User: An aspartate on a helix, flanked by two tyrosines, marks this site on an FeS cluster biogenesis domain-containing protein from Bacilli.

The target is: MVLKITAAAQEKIQKQMTTDQALLLDLNDGVGPFSKVGFCSLDTDFRLLIVPNDADLKSYTETFDSEMGPIHYKAYTADYFDGHEVLDLDEKRQVLTLVNNSGVVDNRVPIIVFDHEKITE

The starting nanobody is: QLQLVESGGGLVQAGGSLRLSCTASGSTDSMGWFRQGPGKEREFVASIRVSDGKIHYADSVKGRFTISRDNAKNTLYLQMNSLKSEDTAVYYCAAFVSGSGRQHKLHWGKGTRVTVSS

Predicted starting complex, target first:
């Protein structure tokens, strides 16, 4: 499955990356080491995660092909995709958006950076 | 706001069966079951996409659990067979409702408790 990432979105993501990192498109549903249903959150949103390349990605078994290499995701979240996903940048709000042929999948996809200290079980 | 009401939880002996139900108050694009055991993180169990009936199962339940949906009743079912003690959890119904720019894309029920005794 292909995820198109616009040039503006690529630039926004790359500014937060260093070497040896992986990219995840995460639905924040409490499943997996980077996904938590917190006390203060009632919303489940997509997020773009930047994680260490050596992190355990068990839950994120599938990949999109993209301009930035593989984008990992949880297999069952493909139910929300139509195979024509585009990750774009809202220039005014400086936030990523996820769209497809059916419309807007998520109008606010925050970029979240994890390091080894933040990904403990 | 979409509402999800689970039922069918209870106490059952290992090797036994239970059937969970979840009724949705409105249309959904996908429905599924998640569970959270004592002291454990939430895990995916099974899902069904409403448009084409595509099903996902977690490896831990494959071959033992069957997800199904009654479209006329907006009701999701989980038939749980060959239950094991590790299946003990609160089972949450979840529904995905896609929408343009909308928060609350995944809606949760309050859960129903399943206890499997040996």
């Amino acid at each position: 499955m292909v995820l198109k990432i616009t040039a503006a979105a690529q630039e926004k993501i790359q500014k937060q990356m260093t070497t040896d990192q992986a990219l995840l498109l995460d639905l924040n549903d409490g499943v997996g080491p980077f996904s938590k249903v917190g006390f203060c959150s009632l919303d489940t949103d997509f997020r773009l995660l930047i994680v260490p390349n050596d992190a355990d990605l068990k839950s994120y078994t599938e990949t999109f092909d993209s301009e930035m290499g593989p984008i990992h995701y949880k297999a069952y979240t493909a139910d929300y995709f139509d195979g024509h996903e585009v990750l774009d940048l809202d220039e005014k709000r400086q936030v990523l958006t996820l769209v497809n042929n059916s419309g807007v999948v998520d109008n606010r996809v925050p970029i979240i950076v994890f390091d080894h200290e933040k990904i403990t079980e | 706001q979409l509402q999800l009401v689970e039922s069918g939880g209870g106490l059952v002996q290992a090797g036994g069966s239970l059937r969970l139900s979840c009724t949705a108050s409105g249309s959904t694009d996908s429905m599924g079951w998640f569970r959270q055991g004592p002291g454990k993180e939430r895990e995916f169990v099974a899902s069904i996409r409403v448009s084409d009936g595509k099903i996902h199962y977690a490896d831990s339940v494959k071959g033992r659990f069957t997800i199904s949906r009654d479209n006329a009743k907006n009701t999701l079912y989980l038939q749980m067979n060959s239950l094991k003690s590790e299946d003990t959890a609160v089972y949450y119904c979840a529904a995905f409702v896609s929408g343009s720019g909308r928060q609350h894309k995944l809606h949760w029920g309050k859960g129903t408790r399943v206890t499997v005794s040996s």

How do they meet?

Advisor: Numbering each chain sequentially, without an antibody scheme, that aspartate is target D79. Binder S30 and H56 hydrogen-bond to it, while binder F34 and F44 lie against target Y76, and binder F96 against target Y80. Every structure and change in binding here is a prediction; none is measured.

User: Would the binder mutation S30T tighten or loosen the grip on the target?

Advisor: Loosen it greatly, by prediction. Serine hydrogen-bonds to target D79, whereas the threonine variant has no reliable placement. Its extra methyl may not fit there.

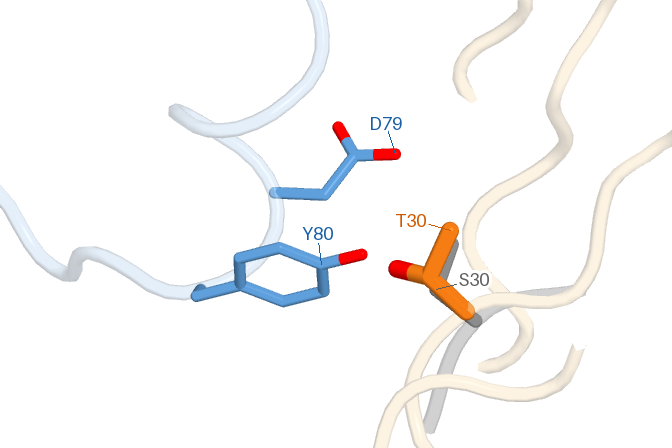
S30T overlaid on the earlier pose, with the old side chain gray, the new one orange, and target D79 and Y80 blue. The close-ups each come from a single predicted structure, whose polar contacts are dashed; some don't hold up in repeat predictions, and the text doesn't count them.

User: Is R49K bad news for binding?

Advisor: No, the predicted news is neutral. Arginine rests against target D79; lysine does too, adding a hydrogen bond to its backbone. The shared positive charge may make them interchangeable. The working design, meaning the best so far, keeps arginine.

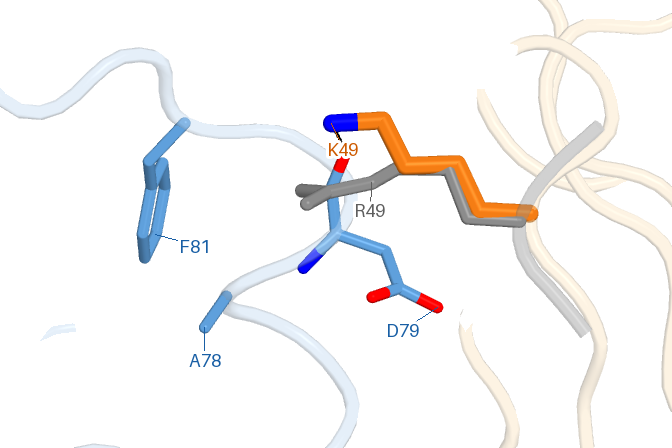
R49K beside target A78, D79 and F81.

User: What verdict would you give H56Y?

Advisor: Unfavourable; predicted binding drops sharply. Histidine touches target Y76 and hydrogen-bonds to D79. With tyrosine no dependable complex emerges, perhaps because the larger ring cannot reproduce that geometry.

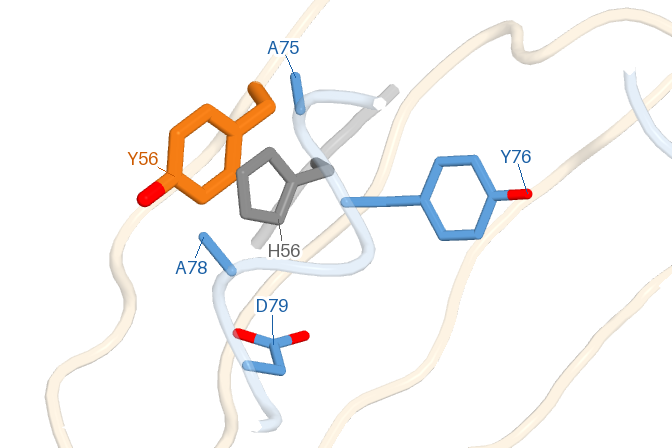
H56Y near target Y76 and D79.

User: Is binding impaired by H56F?

Advisor: Yes, severely in the model. Placement is again uncertain, and phenylalanine cannot make histidine's hydrogen bond to target D79. Together, these steps suggest that an aromatic ring alone is insufficient.

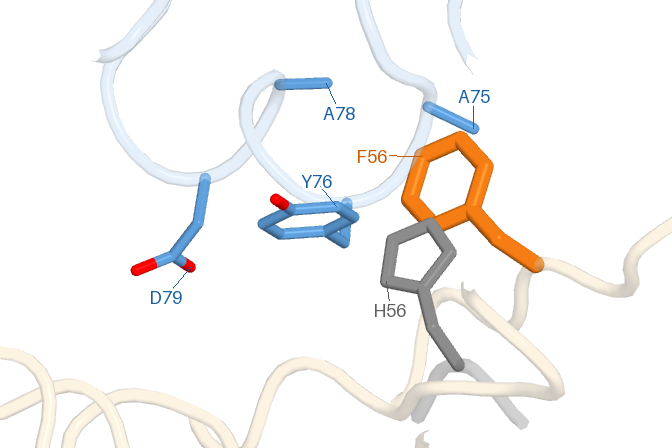
H56F with target A75, Y76, A78 and D79.

User: Quick check on H104K: gain, loss, or wash?

Advisor: A predicted gain. Histidine hydrogen-bonds to target D43; lysine stays against it and forms a salt bridge. A dependable positive charge probably suits that carboxylate better. K104 enters the working design.

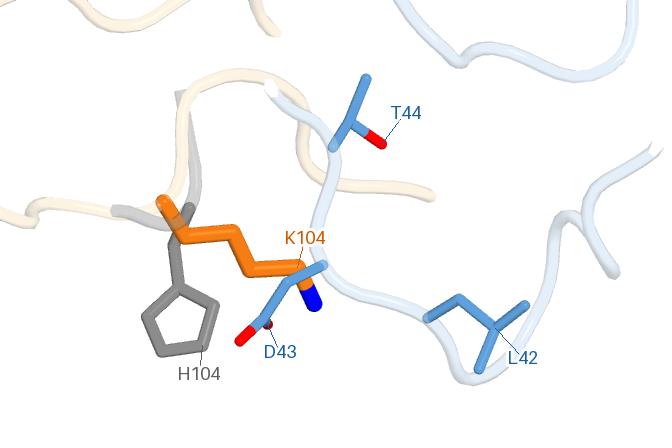
H104K beside target L42, D43 and T44.

User: Do D29R and K105Y together reduce binding?

Advisor: No, they are expected to increase it. Binder D29 has no stable partner, while arginine reaches target Y80 and hydrogen-bonds to the D79 backbone. At binder 105, a salt bridge with target D106 gives way to a ring lying against target L27, T44, D45, F46, Y80 and D106, with hydrogen bonds to Y80, V105 and D106. Binder R49 also gains a salt bridge with target D79.

Better charge matching and broader packing could both help, but this step cannot separate them. Both mutations carry forward.

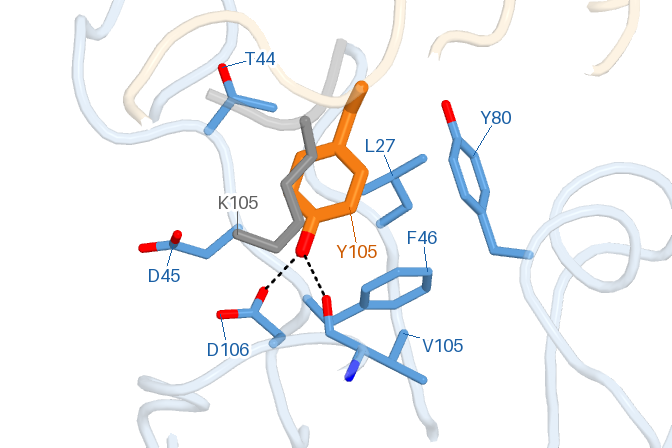
K105Y among target L27, F46, Y80 and D106.

User: Would F96Q tighten or loosen the grip?

Advisor: Loosen it considerably, the model says. Phenylalanine touches both target Y76 and Y80, glutamine only Y80. Binder Y105 also loses target L27 and T44, although binder K104 gains contacts. The ring probably supplies nonpolar packing that an amide cannot.

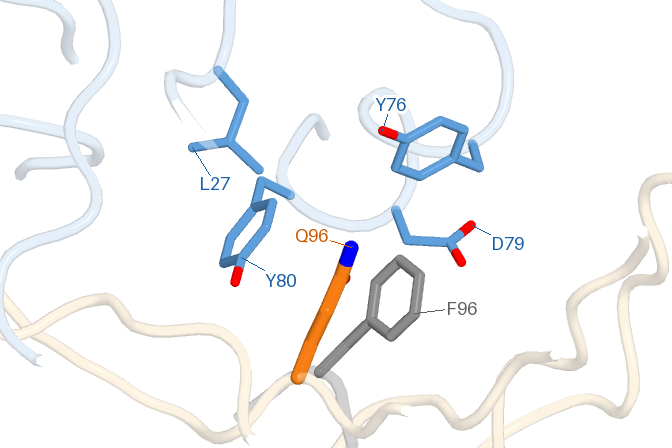
F96Q near target Y76 and Y80.

User: Is R49N with Y105W bad news?

Advisor: Yes, predicted binding suffers badly. Asparagine gives up the salt bridge and only grazes target D79. Tryptophan keeps much of tyrosine's packing but loses its hydrogen bonds to target V105 and D106. From this step alone, either could be responsible.

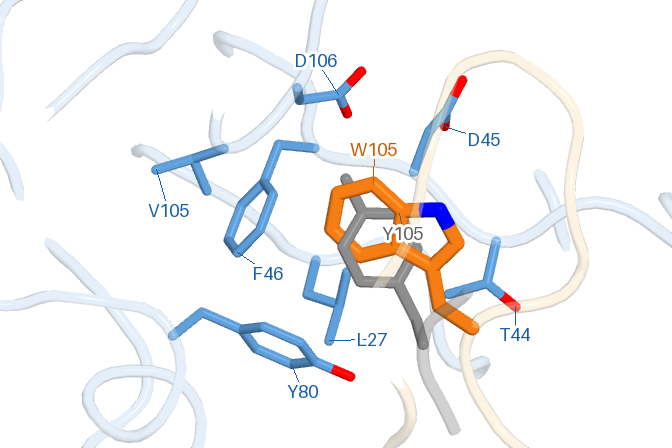
Y105W among target F46, Y80, V105 and D106.

User: Your verdict on F96E with Y105R?

Advisor: Strongly unfavourable for computed binding. Both original rings touch target Y80 and other partly nonpolar residues, and the variant has no trustworthy pose. Burying charges there may be costly, though neither mutation is isolated.

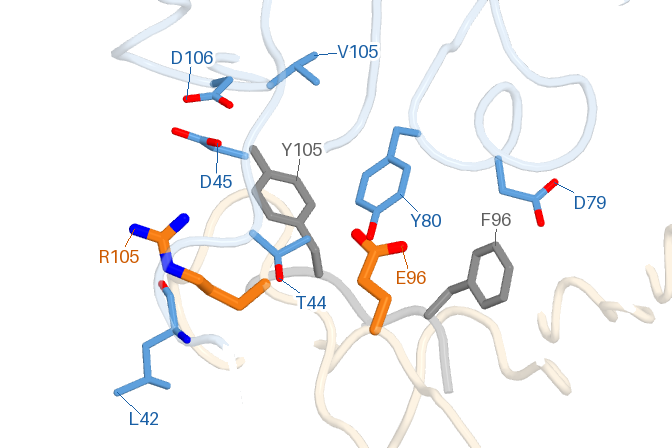
Y105R and F96E near target D79, Y80 and D106.

User: Is binding impaired by F96Y?

Advisor: Yes, heavily, by prediction. Tyrosine retains target Y76 and Y80 and adds L27, but the nanobody shifts, and its Y105 loses target L27, T44 and F46. The added hydroxyl may disturb the neighbouring ring's fit.

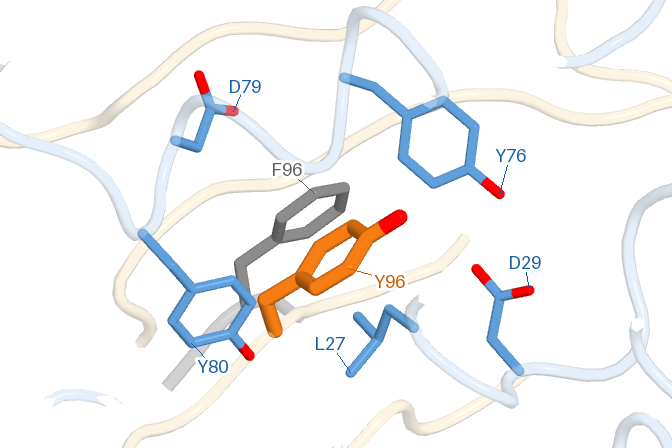
F96Y with target L27, Y76 and Y80.

User: R102S: gain, loss, or wash?

Advisor: A predicted wash. Arginine only brushes target D43 and serine has no lasting contact, so this side chain seems to contribute little. R102 stays.

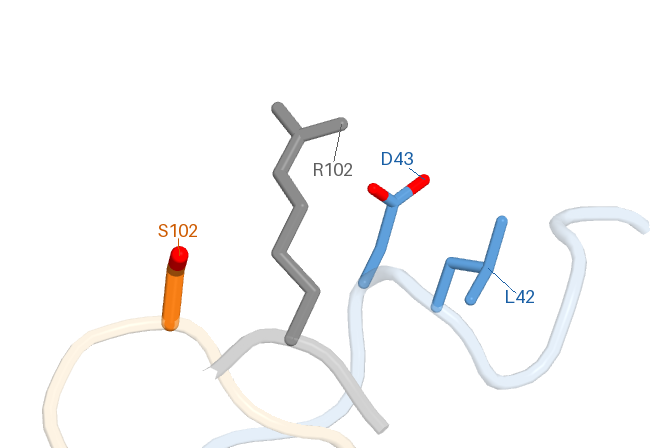
R102S near target L42 and D43.

User: Does Y105D reduce binding?

Advisor: Yes, it reduces modelled binding. Tyrosine's broad contacts shrink to a glancing touch on target Y80. The pose moves, and binder V97 loses its backbone hydrogen bond to that residue. Aspartate is probably too short, and poorly matched to the acidic target D45 and D106.

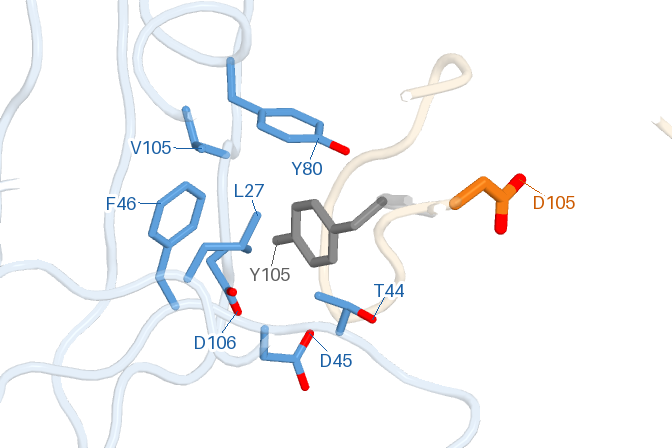
Y105D among target D45, F46, Y80 and D106.

User: Would R102Q tighten or loosen the grip?

Advisor: Neither, going by the prediction. The faint contact with target D43 disappears, as does binder R29's hydrogen bond to the target D79 backbone. Neither appears essential, and the working design is unchanged.

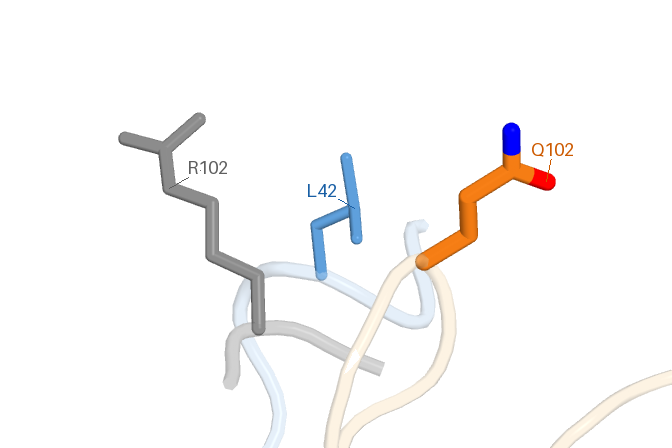
R102Q near target L42, with the old binder overlaid on the new pose.

User: Is F96V with R102I bad news?

Advisor: Yes, computed binding falls steeply, and the variant cannot be placed with confidence. F96 spans target Y76 and Y80, while R102 hardly reaches target D43. Earlier steps make the lost ring the likelier cause, without proving it.

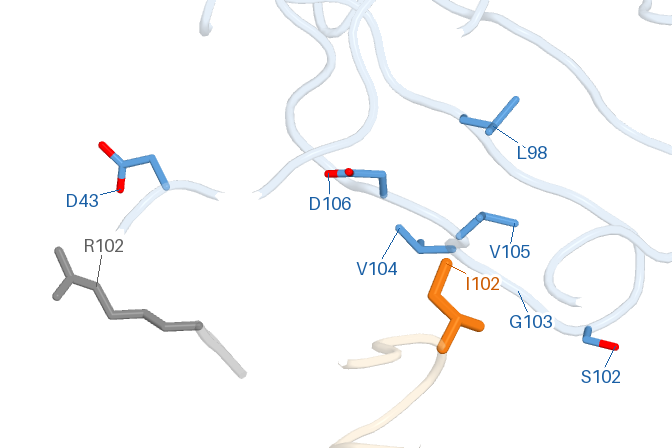
R102I overlaid on the earlier pose, with target D43, V104, V105 and D106.

User: What verdict would you give R49N alone?

Advisor: Favourable; predicted binding goes up. Asparagine gives up the salt bridge with target D79 but still touches it, and hydrogen-bonds to the target Y76 backbone. The nanobody resettles: its V50 and S51 backbones bond to target D79, and its R42 backbone to that of target G32. Binder R29 lets go of target D79 and Y80, and binder H56 of target Y76.

The shorter side chain may let the backbone approach D79. That suggests the earlier paired loss comes from Y105W or from the combination. N49 joins the working design.

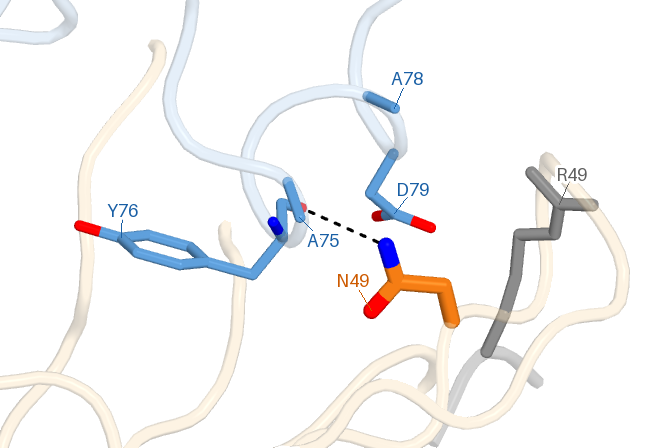
R49N beside target A75, Y76, A78 and D79.

User: Is binding impaired by G101H?

Advisor: Yes, impaired in the model. Glycine has no persistent contact in the working design, and histidine only skims target V104 and V105. Binder K104 loses its backbone hydrogen bond to target D45, so glycine may matter for loop shape.

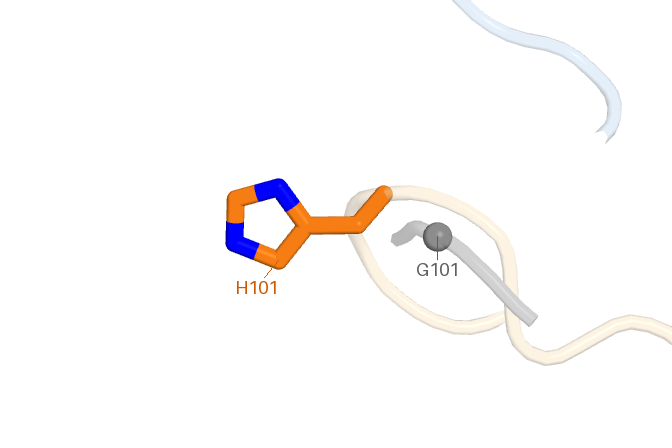
G101H, with no target residue close enough to draw.

User: Quick check on S51T with D52S: gain, loss, or wash?

Advisor: A large predicted loss. Binder S51 makes several hydrogen bonds with target D79, and binder D52 grazes target A78; neither replacement holds a contact. Binder N49 and R42 lose their hydrogen bonds too, though binder R29 re-engages. Crowding by threonine is plausible, but D52S cannot be excluded.

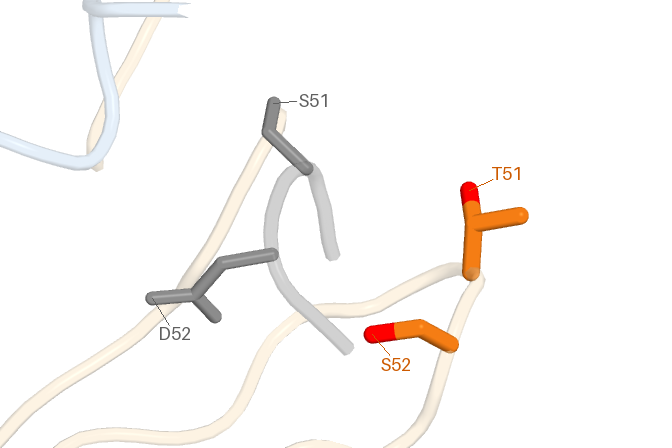
S51T and D52S, with the old binder overlaid on the new pose and no target residue close enough to draw.

User: Does G101M reduce binding?

Advisor: Yes, greatly, by prediction. Neither residue steadily touches the target, so direct contacts do not explain it. The pose shifts, breaking the hydrogen bonds from binder N49 to target Y76 and binder R42 to target G32. As with histidine, the loop may need glycine's flexibility.

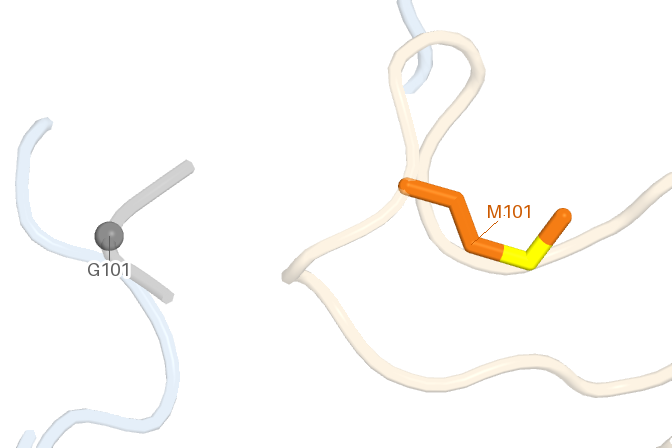
G101M, with the old binder overlaid on the new pose and no target residue within drawing range.

User: Which design ranks highest overall?

Advisor: The one carrying D29R, R49N, H104K and K105Y, predicted to bind far better than the start through a confidently modelled interface.

Its sequence is: QLQLVESGGGLVQAGGSLRLSCTASGSTRSMGWFRQGPGKEREFVASINVSDGKIHYADSVKGRFTISRDNAKNTLYLQMNSLKSEDTAVYYCAAFVSGSGRQKYLHWGKGTRVTVSS

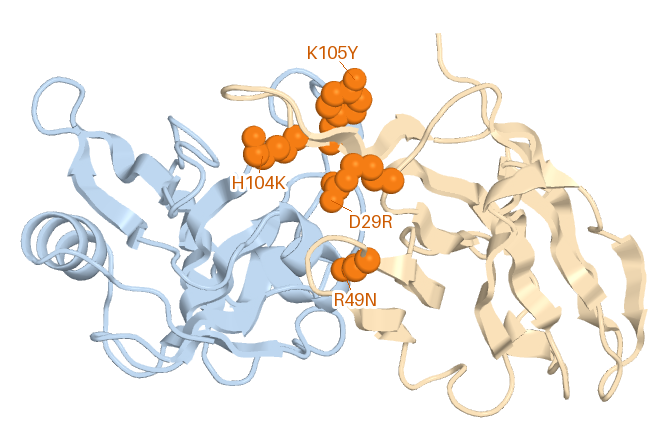
The whole final complex, with the target pale blue, the binder pale orange, and side chains that differ from the start as orange spheres.

User: What does this target want from a binder?

Advisor: The predictions favor compact hydrogen-bonding residues around target D79: binder S30, N49 and S51, helped by the V50 backbone. Histidine is preferred at binder 56, at least in the starting pose.

They also favor aromatic packing, with binder F34, F44 and F96 on target Y76 and binder W108 on target V31, though of these only F96 is varied. In the long binder loop they prefer glycine at 101, lysine at 104 and tyrosine at 105, while 102 tolerates serine or glutamine. Partners change with the pose: K104 ends up against target F46, Y80 and V105, and Y105 keeps a backbone hydrogen bond to target Y80.

On the binder, the predictions argue against threonine at 30, larger rings at 56, replacing F96 even with tyrosine, bulk at 101 and aspartate at 105.